Client: What is the target, and where does the binder sit on it?

Consultant: It is a DUF2262 domain-containing protein from Pseudonocardiaceae, possibly just one domain. The site spans several strands and nearby loops, mixing hydrophobic and charged side chains. Both structures and outcomes here are computed, not measured, with each verdict resting on how a predicted interface scores.

Client: The target sequence is: MTITIPGFGELPPVDHTPDGVACWNTTAAGTSVSVLVEDPATTDDLDLPFIGSVLEDRERLLITAQLAVADHLREHPDYEAGAVADPEFTFHPGRDWLVRFAECRVPGFTELGIVVVFNGADVVGVDDLADVDLADD

The starting nanobody, numbered sequentially along its chain, is: QVQLVESGGGLVQAGGSLRLSCAASGIFVSFSVMGWYRQAPGKERELVAGISPSGDSTYYADSVKGRFTISRDNAKNTVYLQMNSLKPEDTAVYYCAAFYFGRPVKKYWGQGTQVTVSS

The two are predicted to dock like this:
């Protein structure tokens, strides 16, 4: 069943998801947007108006994300504003979401891109996906 | 529970080919950055190839560019590494990794599959 994000549009369901996972995605105007519900019990916490508000304000929120990347990479002398590109948005139930910049032009650091994790409008984490030292404990 | 199960490794002569598979359960590969890593004896684990959640962007280490191809099959929730023109230097344990965009964002490893390339 397709979902509708206010002010953005419809996202078709992704077929053949693993047990208990529901996913909707689209690429519109060069923007990749995905919605992931890992636990069916949390489906009622999916906040489509919130998702719409993030996407409507995405230019400002991407600046926030870029500043978080700059802080994460502050030791690296080659980082400049605009060094990250190709944002991909992923939304969860509630107010949790993330943006992955698929391109990061900082040599030797971000071959798989860099992720900025949000709750609401607040950055709660930055992860370099190629970093083998990333711990989840 | 998340599992990544690699298969397709083995012994092959230099110049040969192998296709590795990574079957995922408990996560959705289209919501992950998927990667193949390798670790040769006495060396640190290194990233070999990666594929974006959309499938639109890929990464390859310089040492494998033009020889290895990463791909995926969403219906099977499986990621592949096609390895052509294999060299003895490619001998390693190959690991599938998933950087899953769940709550929280997590990295998962498979148990590895041995690739041995004889000269």
């Amino acid at each position: 069943m397709t979902i509708t994000i206010p002010g953005f549009g419809e996202l078709p369901p992704v077929d053949h998801t693993p047990d208990g996972v529901a996913c909707w995605n689209t690429t519109a105007a060069g923007t990749s947007v995905s919605v992931l519900v890992e636990d069916p019990a949390t489906t009622d916490d999916l906040d489509l108006p919130f998702i719409g508000s993030v996407l409507e304000d995405r230019e400002r929120l991407l600046i926030t994300a870029q500043l978080a990347v700059a802080d994460h990479l502050r030791e690296h002398p080659d980082y400049e504003a605009g060094a990250v590109a190709d944002p991909e948005f992923t939304f969860h139930p509630g107010r949790d979401w993330l943006v992955r910049f698929a391109e990061c032009r900082v040599p030797g650091f971000t071959e798989l891109g860099i992720v900025v994790v949000f709750n609401g409008a607040d950055v709660v984490g930055v992860d370099d996906l190629a970093d083998v030292d990333l711990a989840d404990d | 529970q998340v599992q990544l199960v690699e298969s397709g490794g083995g012994l092959v002569q230099a110049g040969g080919s192998l296709r590795l598979s990574c079957a995922a359960s408990g996560i959705f590969v289209s919501f992950s950055v998927m990667g193949w890593y390798r670790q040769a004896p006495g060396k640190e684990r290194e990233l070999v190839a990666g594929i974006s959640p959309s499938g639109d962007s890929t990464y390859y280490a310089d040492s494998v560019k033009g020889r290895f191809t990463i791909s995926r099959d969403n219906a099977k929730n499986t990621v592949y590494l096609q390895m052509n023109s294999l060299k003895p230097e490619d001998t390693a344990v190959y690991y599938c990794a998933a950087f899953y965009f769940g709550r929280p964002v997590k990295k998962y490893w498979g148990q590895g599959t041995q690739v041995t390339v004889s000269s």

What happens with the binder replacements Phe31 to Arg and Gly102 to Lys?

Consultant: The mutant is expected to be a far weaker binder. Phe31, in CDR1, originally rests on the target's Cys23, Ser34, Leu36 and Thr90, while Gly102, in CDR3, only grazes the surface. No reliable pose emerges, so either long, charged newcomer could be responsible.

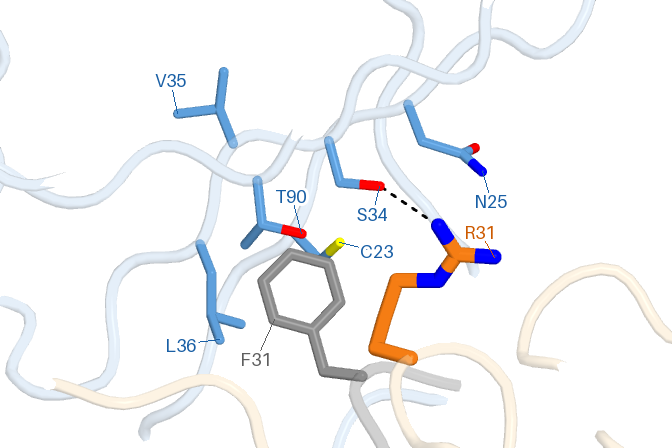
Phe31 to Arg near the target's Cys23, Ser34, Leu36 and Thr90, with the old side chain gray, the new one orange and target residues blue. Here and below, any dashes link polar atoms that lie close in one sampled model; the description keeps to bonds found in a majority of the models.

Client: What about Gly50 to Ser, Ser57 to Tyr and Gly102 to Phe?

Consultant: This ranks far worse than the start. The original CDR2 residues 50 and 57 merely brush the target's Leu112 and Ala102. Added bulk may cause crowding, but the mutant's placement is too uncertain to tell.

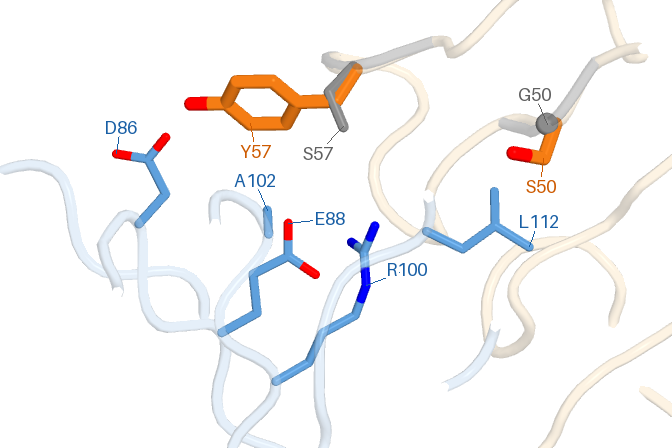
Ser57 to Tyr and Gly50 to Ser, laid onto the earlier pose near the target's Asp86, Ala102 and Leu112.

Client: And Phe31 to Leu with Gly102 to His?

Consultant: The predicted effect is negative. Leu31 keeps only the target's Cys23 from the patch the ring covered. His102 hydrogen-bonds to the target's Glu38, but the binder's neighboring Arg103 loses its bonds to that residue and to Pro93, suggesting a shifted loop.

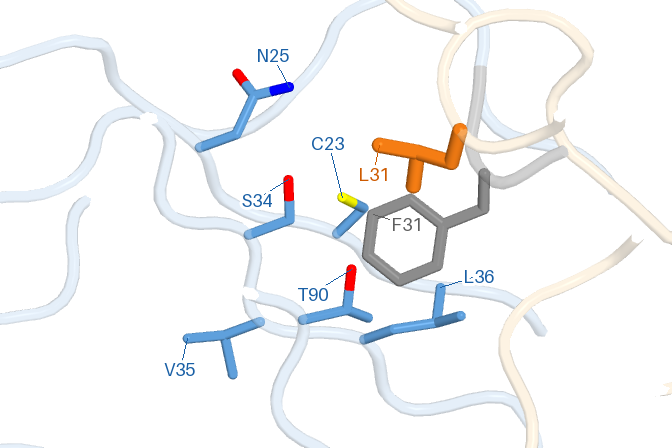
Phe31 to Leu beside the target's Cys23, Ser34, Leu36 and Thr90.

Client: How do Ile27 to Asp, Ser52 to Met and Phe99 to Ser fare?

Consultant: The ranking is essentially unchanged. Asp27 reaches the target's His16 and Thr17, and Met52 meets its Leu112, while Ser99 gives up the ring's packing on its Leu129. Gains and losses may cancel. The start remains the running best.

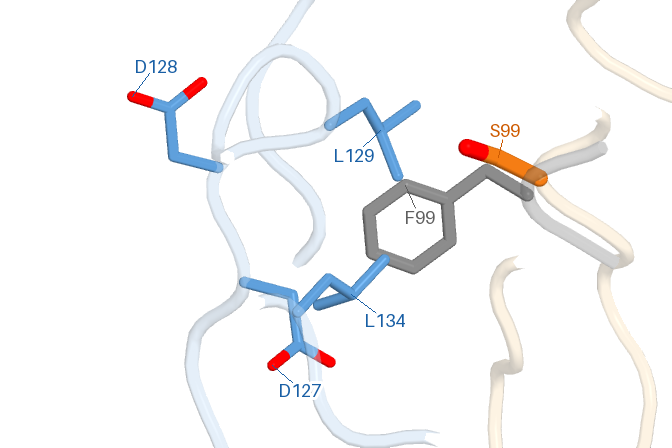
Phe99 to Ser near the target's Leu129 and Leu134.

Client: What of Phe101 to Tyr, Gly102 to Lys and Lys107 to His?

Consultant: They are predicted to impair binding. Phe101 lies against the target's Leu98, Arg100, Val115 and Leu129. Tyrosine picks up Thr90 but loses Val115 and Leu129, perhaps because its hydroxyl suits that greasy patch poorly. Lys102 meets the target's Glu38 and His107 bonds to its Asp127, but the binder's Arg103 again loses hydrogen bonds.

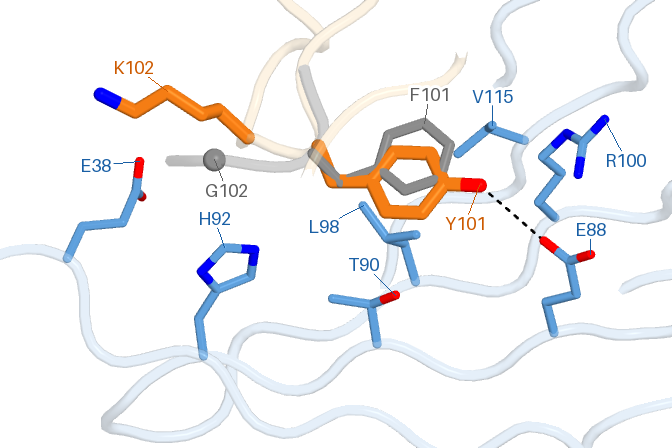
Phe101 to Tyr and Gly102 to Lys among the target's Glu38, Leu98, Arg100 and Val115.

Client: Suppose we take Gly50 to Tyr, Ser52 to Gly and Pro53 to Thr?

Consultant: That is inferior by the score. Tyr50 adds hydrogen bonds to the target's Arg100 and nearby backbone, and Thr53 bonds to its Glu88. However, the binder's Val33 leaves the target's Leu112 and Leu129, so the new polar contacts may come at the expense of hydrophobic packing.

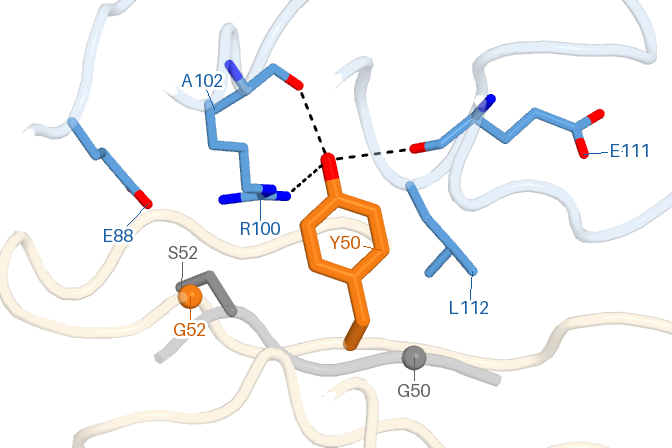
Gly50 to Tyr and Ser52 to Gly near the target's Arg100, Glu111 and Leu112.

Client: How about Phe28 to Pro and Phe99 to Ile?

Consultant: This mutant ranks better and becomes the running best. Pro28 keeps the target's Pro18 and Val21 while releasing Thr17 and Cys23, and may stiffen CDR1. Ile99 adds the target's Leu134 to the existing Leu129 contact, a good match for an aliphatic side chain. Either could account for the gain.

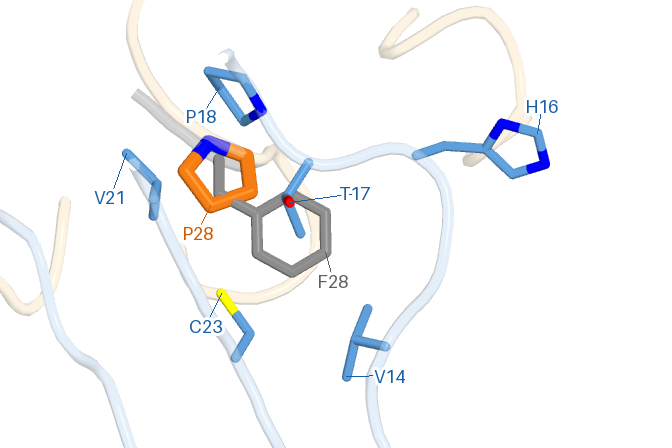
Phe28 to Pro beside the target's Thr17, Pro18, Val21 and Cys23.

Client: From there, what do Val33 to Leu, Phe101 to Leu and Val105 to Thr do?

Consultant: Their predicted effect is strongly negative. Leu33 keeps valine's partners and position 105 stays in loose contact. Leu101 retains the backbone hydrogen bond to the target's His92 but loses all the ring's packing, the likeliest cause.

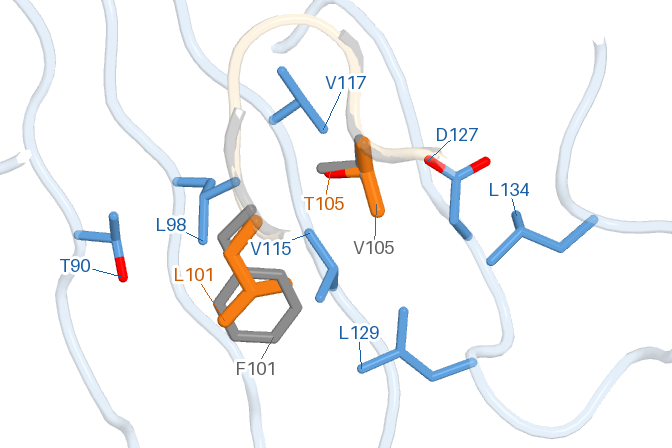
Phe101 to Leu and Val105 to Thr near the target's Leu98, Val115 and Leu129.

Client: And Ser52 to Tyr with Tyr100 to Val?

Consultant: Expect a weaker binder. Tyr52 gains packing on the target's Arg100 and Leu112. The binder's Tyr100, though, was lying on the target's Leu36 and hydrogen-bonding to its Glu38, and valine, short and lacking a hydroxyl, does neither.

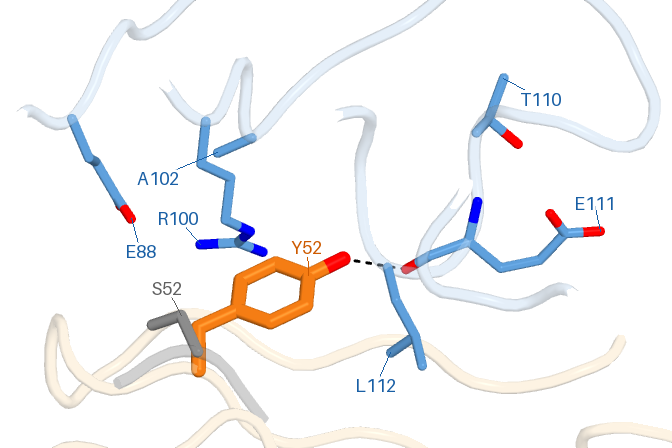
Ser52 to Tyr near the target's Arg100, Glu111 and Leu112.

Client: What follows from Gly55 to Thr, Lys106 to Arg and Lys107 to Arg?

Consultant: The score is about level with the running best. Thr55 hardly reaches the target, Arg106 trades contact with the target's Asp136 for a salt bridge to Glu38, and Arg107 repeats lysine's contacts. None is carried forward.

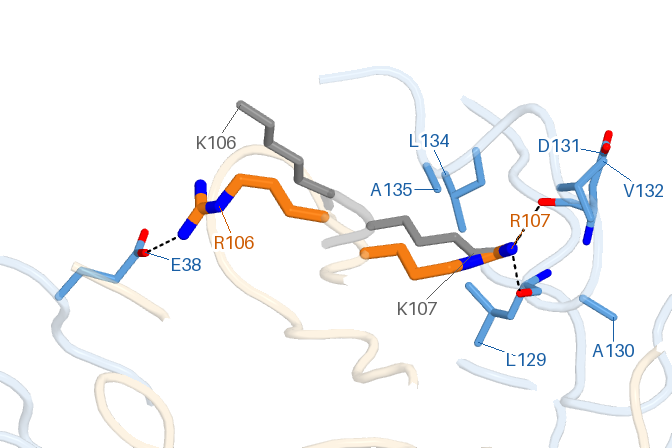
Lys107 to Arg and Lys106 to Arg near the target's Glu38, Leu129, Asp131 and Leu134.

Client: What about Pro28 to Phe, Val33 to Thr and Gly102 to Leu?

Consultant: The mutant is far inferior by the score. The restored Phe28 touches more of the target, but Thr33 loses the target's Arg100. Leu102 presses on its Glu38, and the binder's Arg103 loses its bond to the target's Pro93, again hinting that a side chain at 102 disturbs CDR3.

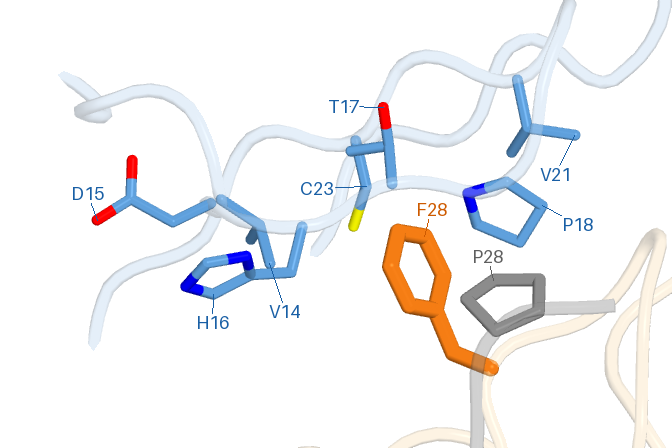
Pro28 to Phe beside the target's Val14, Thr17, Pro18 and Val21.

Client: And Gly50 to Asp with Phe101 to Asp?

Consultant: These are predicted to impair binding severely. Asp101 forms a salt bridge with the target's Arg100 but abandons Val115 and Leu129, and burying a charge among hydrophobic residues is probably costly. Asp50, like glycine, makes little contact, and sits near the target's acidic Glu111.

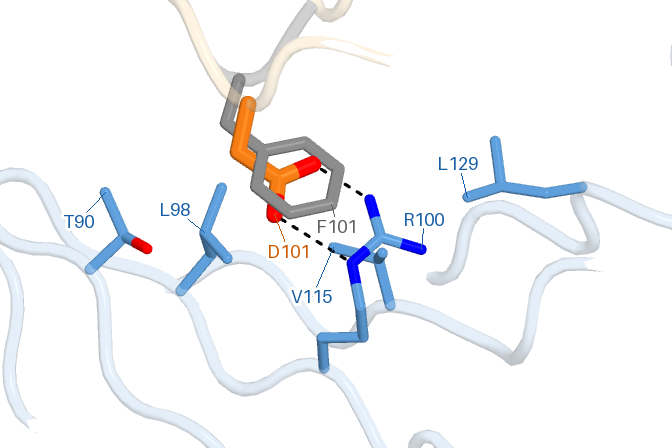
Phe101 to Asp among the target's Leu98, Arg100, Val115 and Leu129.

Client: How do Pro53 to Glu, Tyr59 to Val and Lys106 to Arg compare?

Consultant: They rank worse. Glu53 pairs with the target's Arg100 but also approaches its Glu88, where repulsion may offset the attraction. Val59 keeps tyrosine's contact with the target's Glu111 and Arg106 bridges to its Glu38, while the binder's Lys107 loses its bonds to the target's backbone.

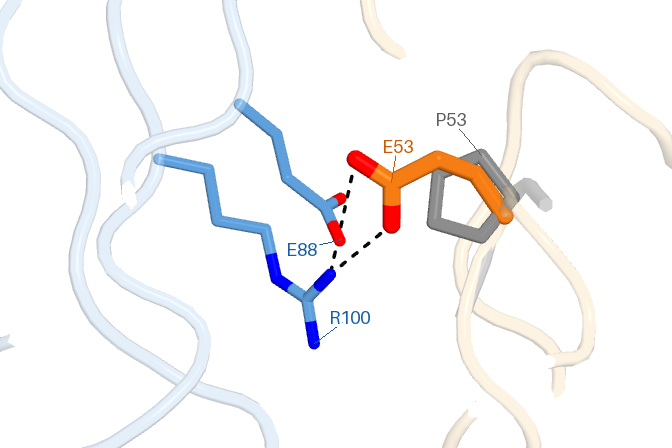
Pro53 to Glu near the target's Glu88 and Arg100.

Client: What about Tyr100 to Met, Phe101 to Trp and Gly102 to Leu?

Consultant: A much weaker binder is expected. Met100 cannot keep the hydrogen bond to the target's Glu38. Trp101 retains much of the packing but loses the target's Leu98 and the backbone bond to His92, while Leu102 again abuts Glu38. The blame cannot be divided among them.

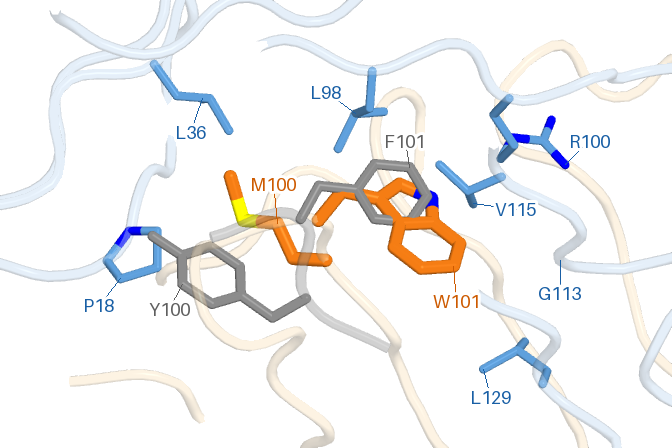
Phe101 to Trp and Tyr100 to Met near the target's Leu36, Arg100, Val115 and Leu129.

Client: And Ser57 to Arg with Lys106 to Arg?

Consultant: The predicted effect is neutral. Arg57 reaches beyond serine to pair with the target's Asp86, and Arg106 pairs with its Glu38. The contacts do not explain why these salt bridges bring no gain.

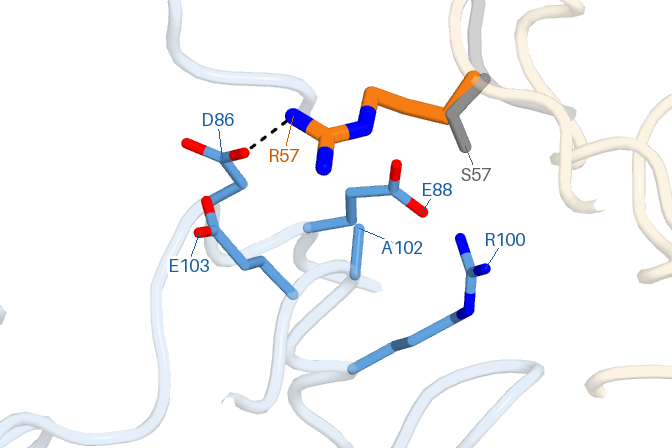
Ser57 to Arg near the target's Asp86 and Ala102.

Client: What of Ser30 to Thr with Lys106 to Arg?

Consultant: It ranks about the same, so the running best stands. Threonine, like serine, only skims the target's Val14, and Arg106 makes its usual bridge to the target's Glu38, perhaps too exposed to solvent to matter.

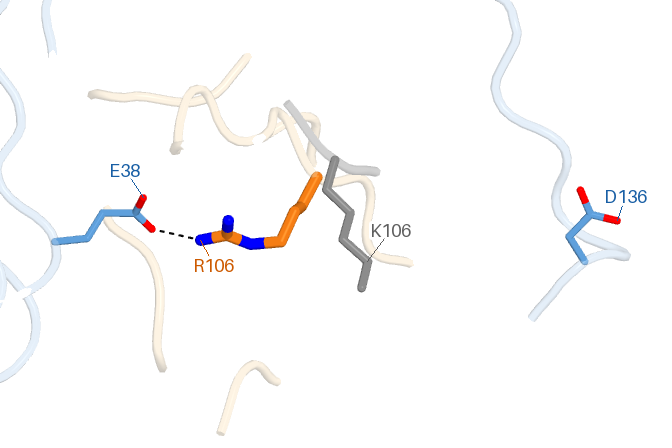
Lys106 to Arg near the target's Glu38 and Asp136.

Client: How do Ser57 to Arg, Val105 to Ile and Lys107 to Arg fare?

Consultant: The mutant is superior by the score and becomes the running best. The longer Ile105 settles on the target's Leu98 and Val115, which valine only brushed. Arg57 pairs with the target's Asp86, and Arg107 now pairs with its Asp127. Both arginines appeared in neutral mutants, so isoleucine is a plausible contributor, though it is never tested alone.

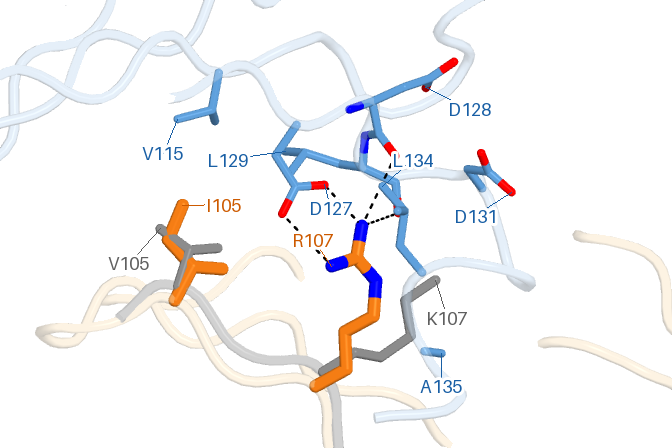
Lys107 to Arg and Val105 to Ile near the target's Val115, Asp127 and Leu134.

Client: And Ser54 to Arg, Ile99 to Val and Arg103 to His?

Consultant: They are predicted to improve binding, and all are kept. Arg54 forms a salt bridge with the target's Glu88, which serine scarcely reached. Val99 stays on its Leu129, and His103 swaps a salt bridge with its Asp96 for a hydrogen bond while still lying against its His92. The new charge pair may help, but the credit is shared.

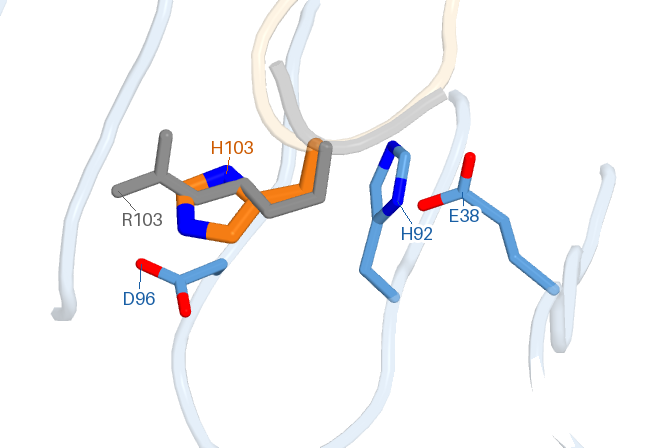
Arg103 to His beside the target's Glu38, His92 and Asp96.

Client: Which design is best overall?

Consultant: That last mutant, which ranks far better than the start and has a confidently predicted interface. It carries Pro28, Arg54, Arg57, Val99, His103, Ile105 and Arg107.

Its sequence is: QVQLVESGGGLVQAGGSLRLSCAASGIPVSFSVMGWYRQAPGKERELVAGISPRGDRTYYADSVKGRFTISRDNAKNTVYLQMNSLKPEDTAVYYCAAVYFGHPIKRYWGQGTQVTVSS

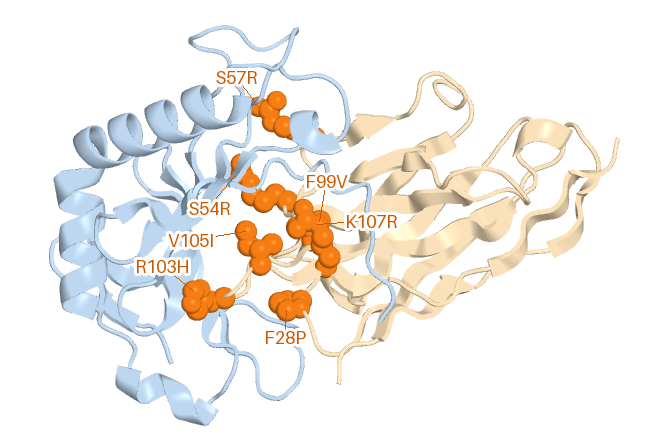
The final complex, with the target pale blue, the binder pale orange and side chains that differ from the start as orange spheres.

Client: So what does this target want from a binder?

Consultant: The predictions favor an aromatic core: the binder's Phe31 on the target's Cys23 and Leu36, its Tyr100 bonded to the target's Glu38, and its Phe101 on the target's Arg100, Val115 and Leu129. Compact hydrophobic residues at binder positions 28, 33, 99 and 105 fill in around these. At the edges, the best design has arginines at 54, 57 and 107 facing the target's Glu88, Asp86 and Asp127, and a hydrogen-bond donor at 103 for its Asp96.

The predictions argue against replacing those aromatics, adding side chains at the binder's Gly50 or Gly102, or placing an acid near the target's Glu88, although each such change came with others. Extra salt bridges do not reliably help, least of all when hydrophobic packing is lost.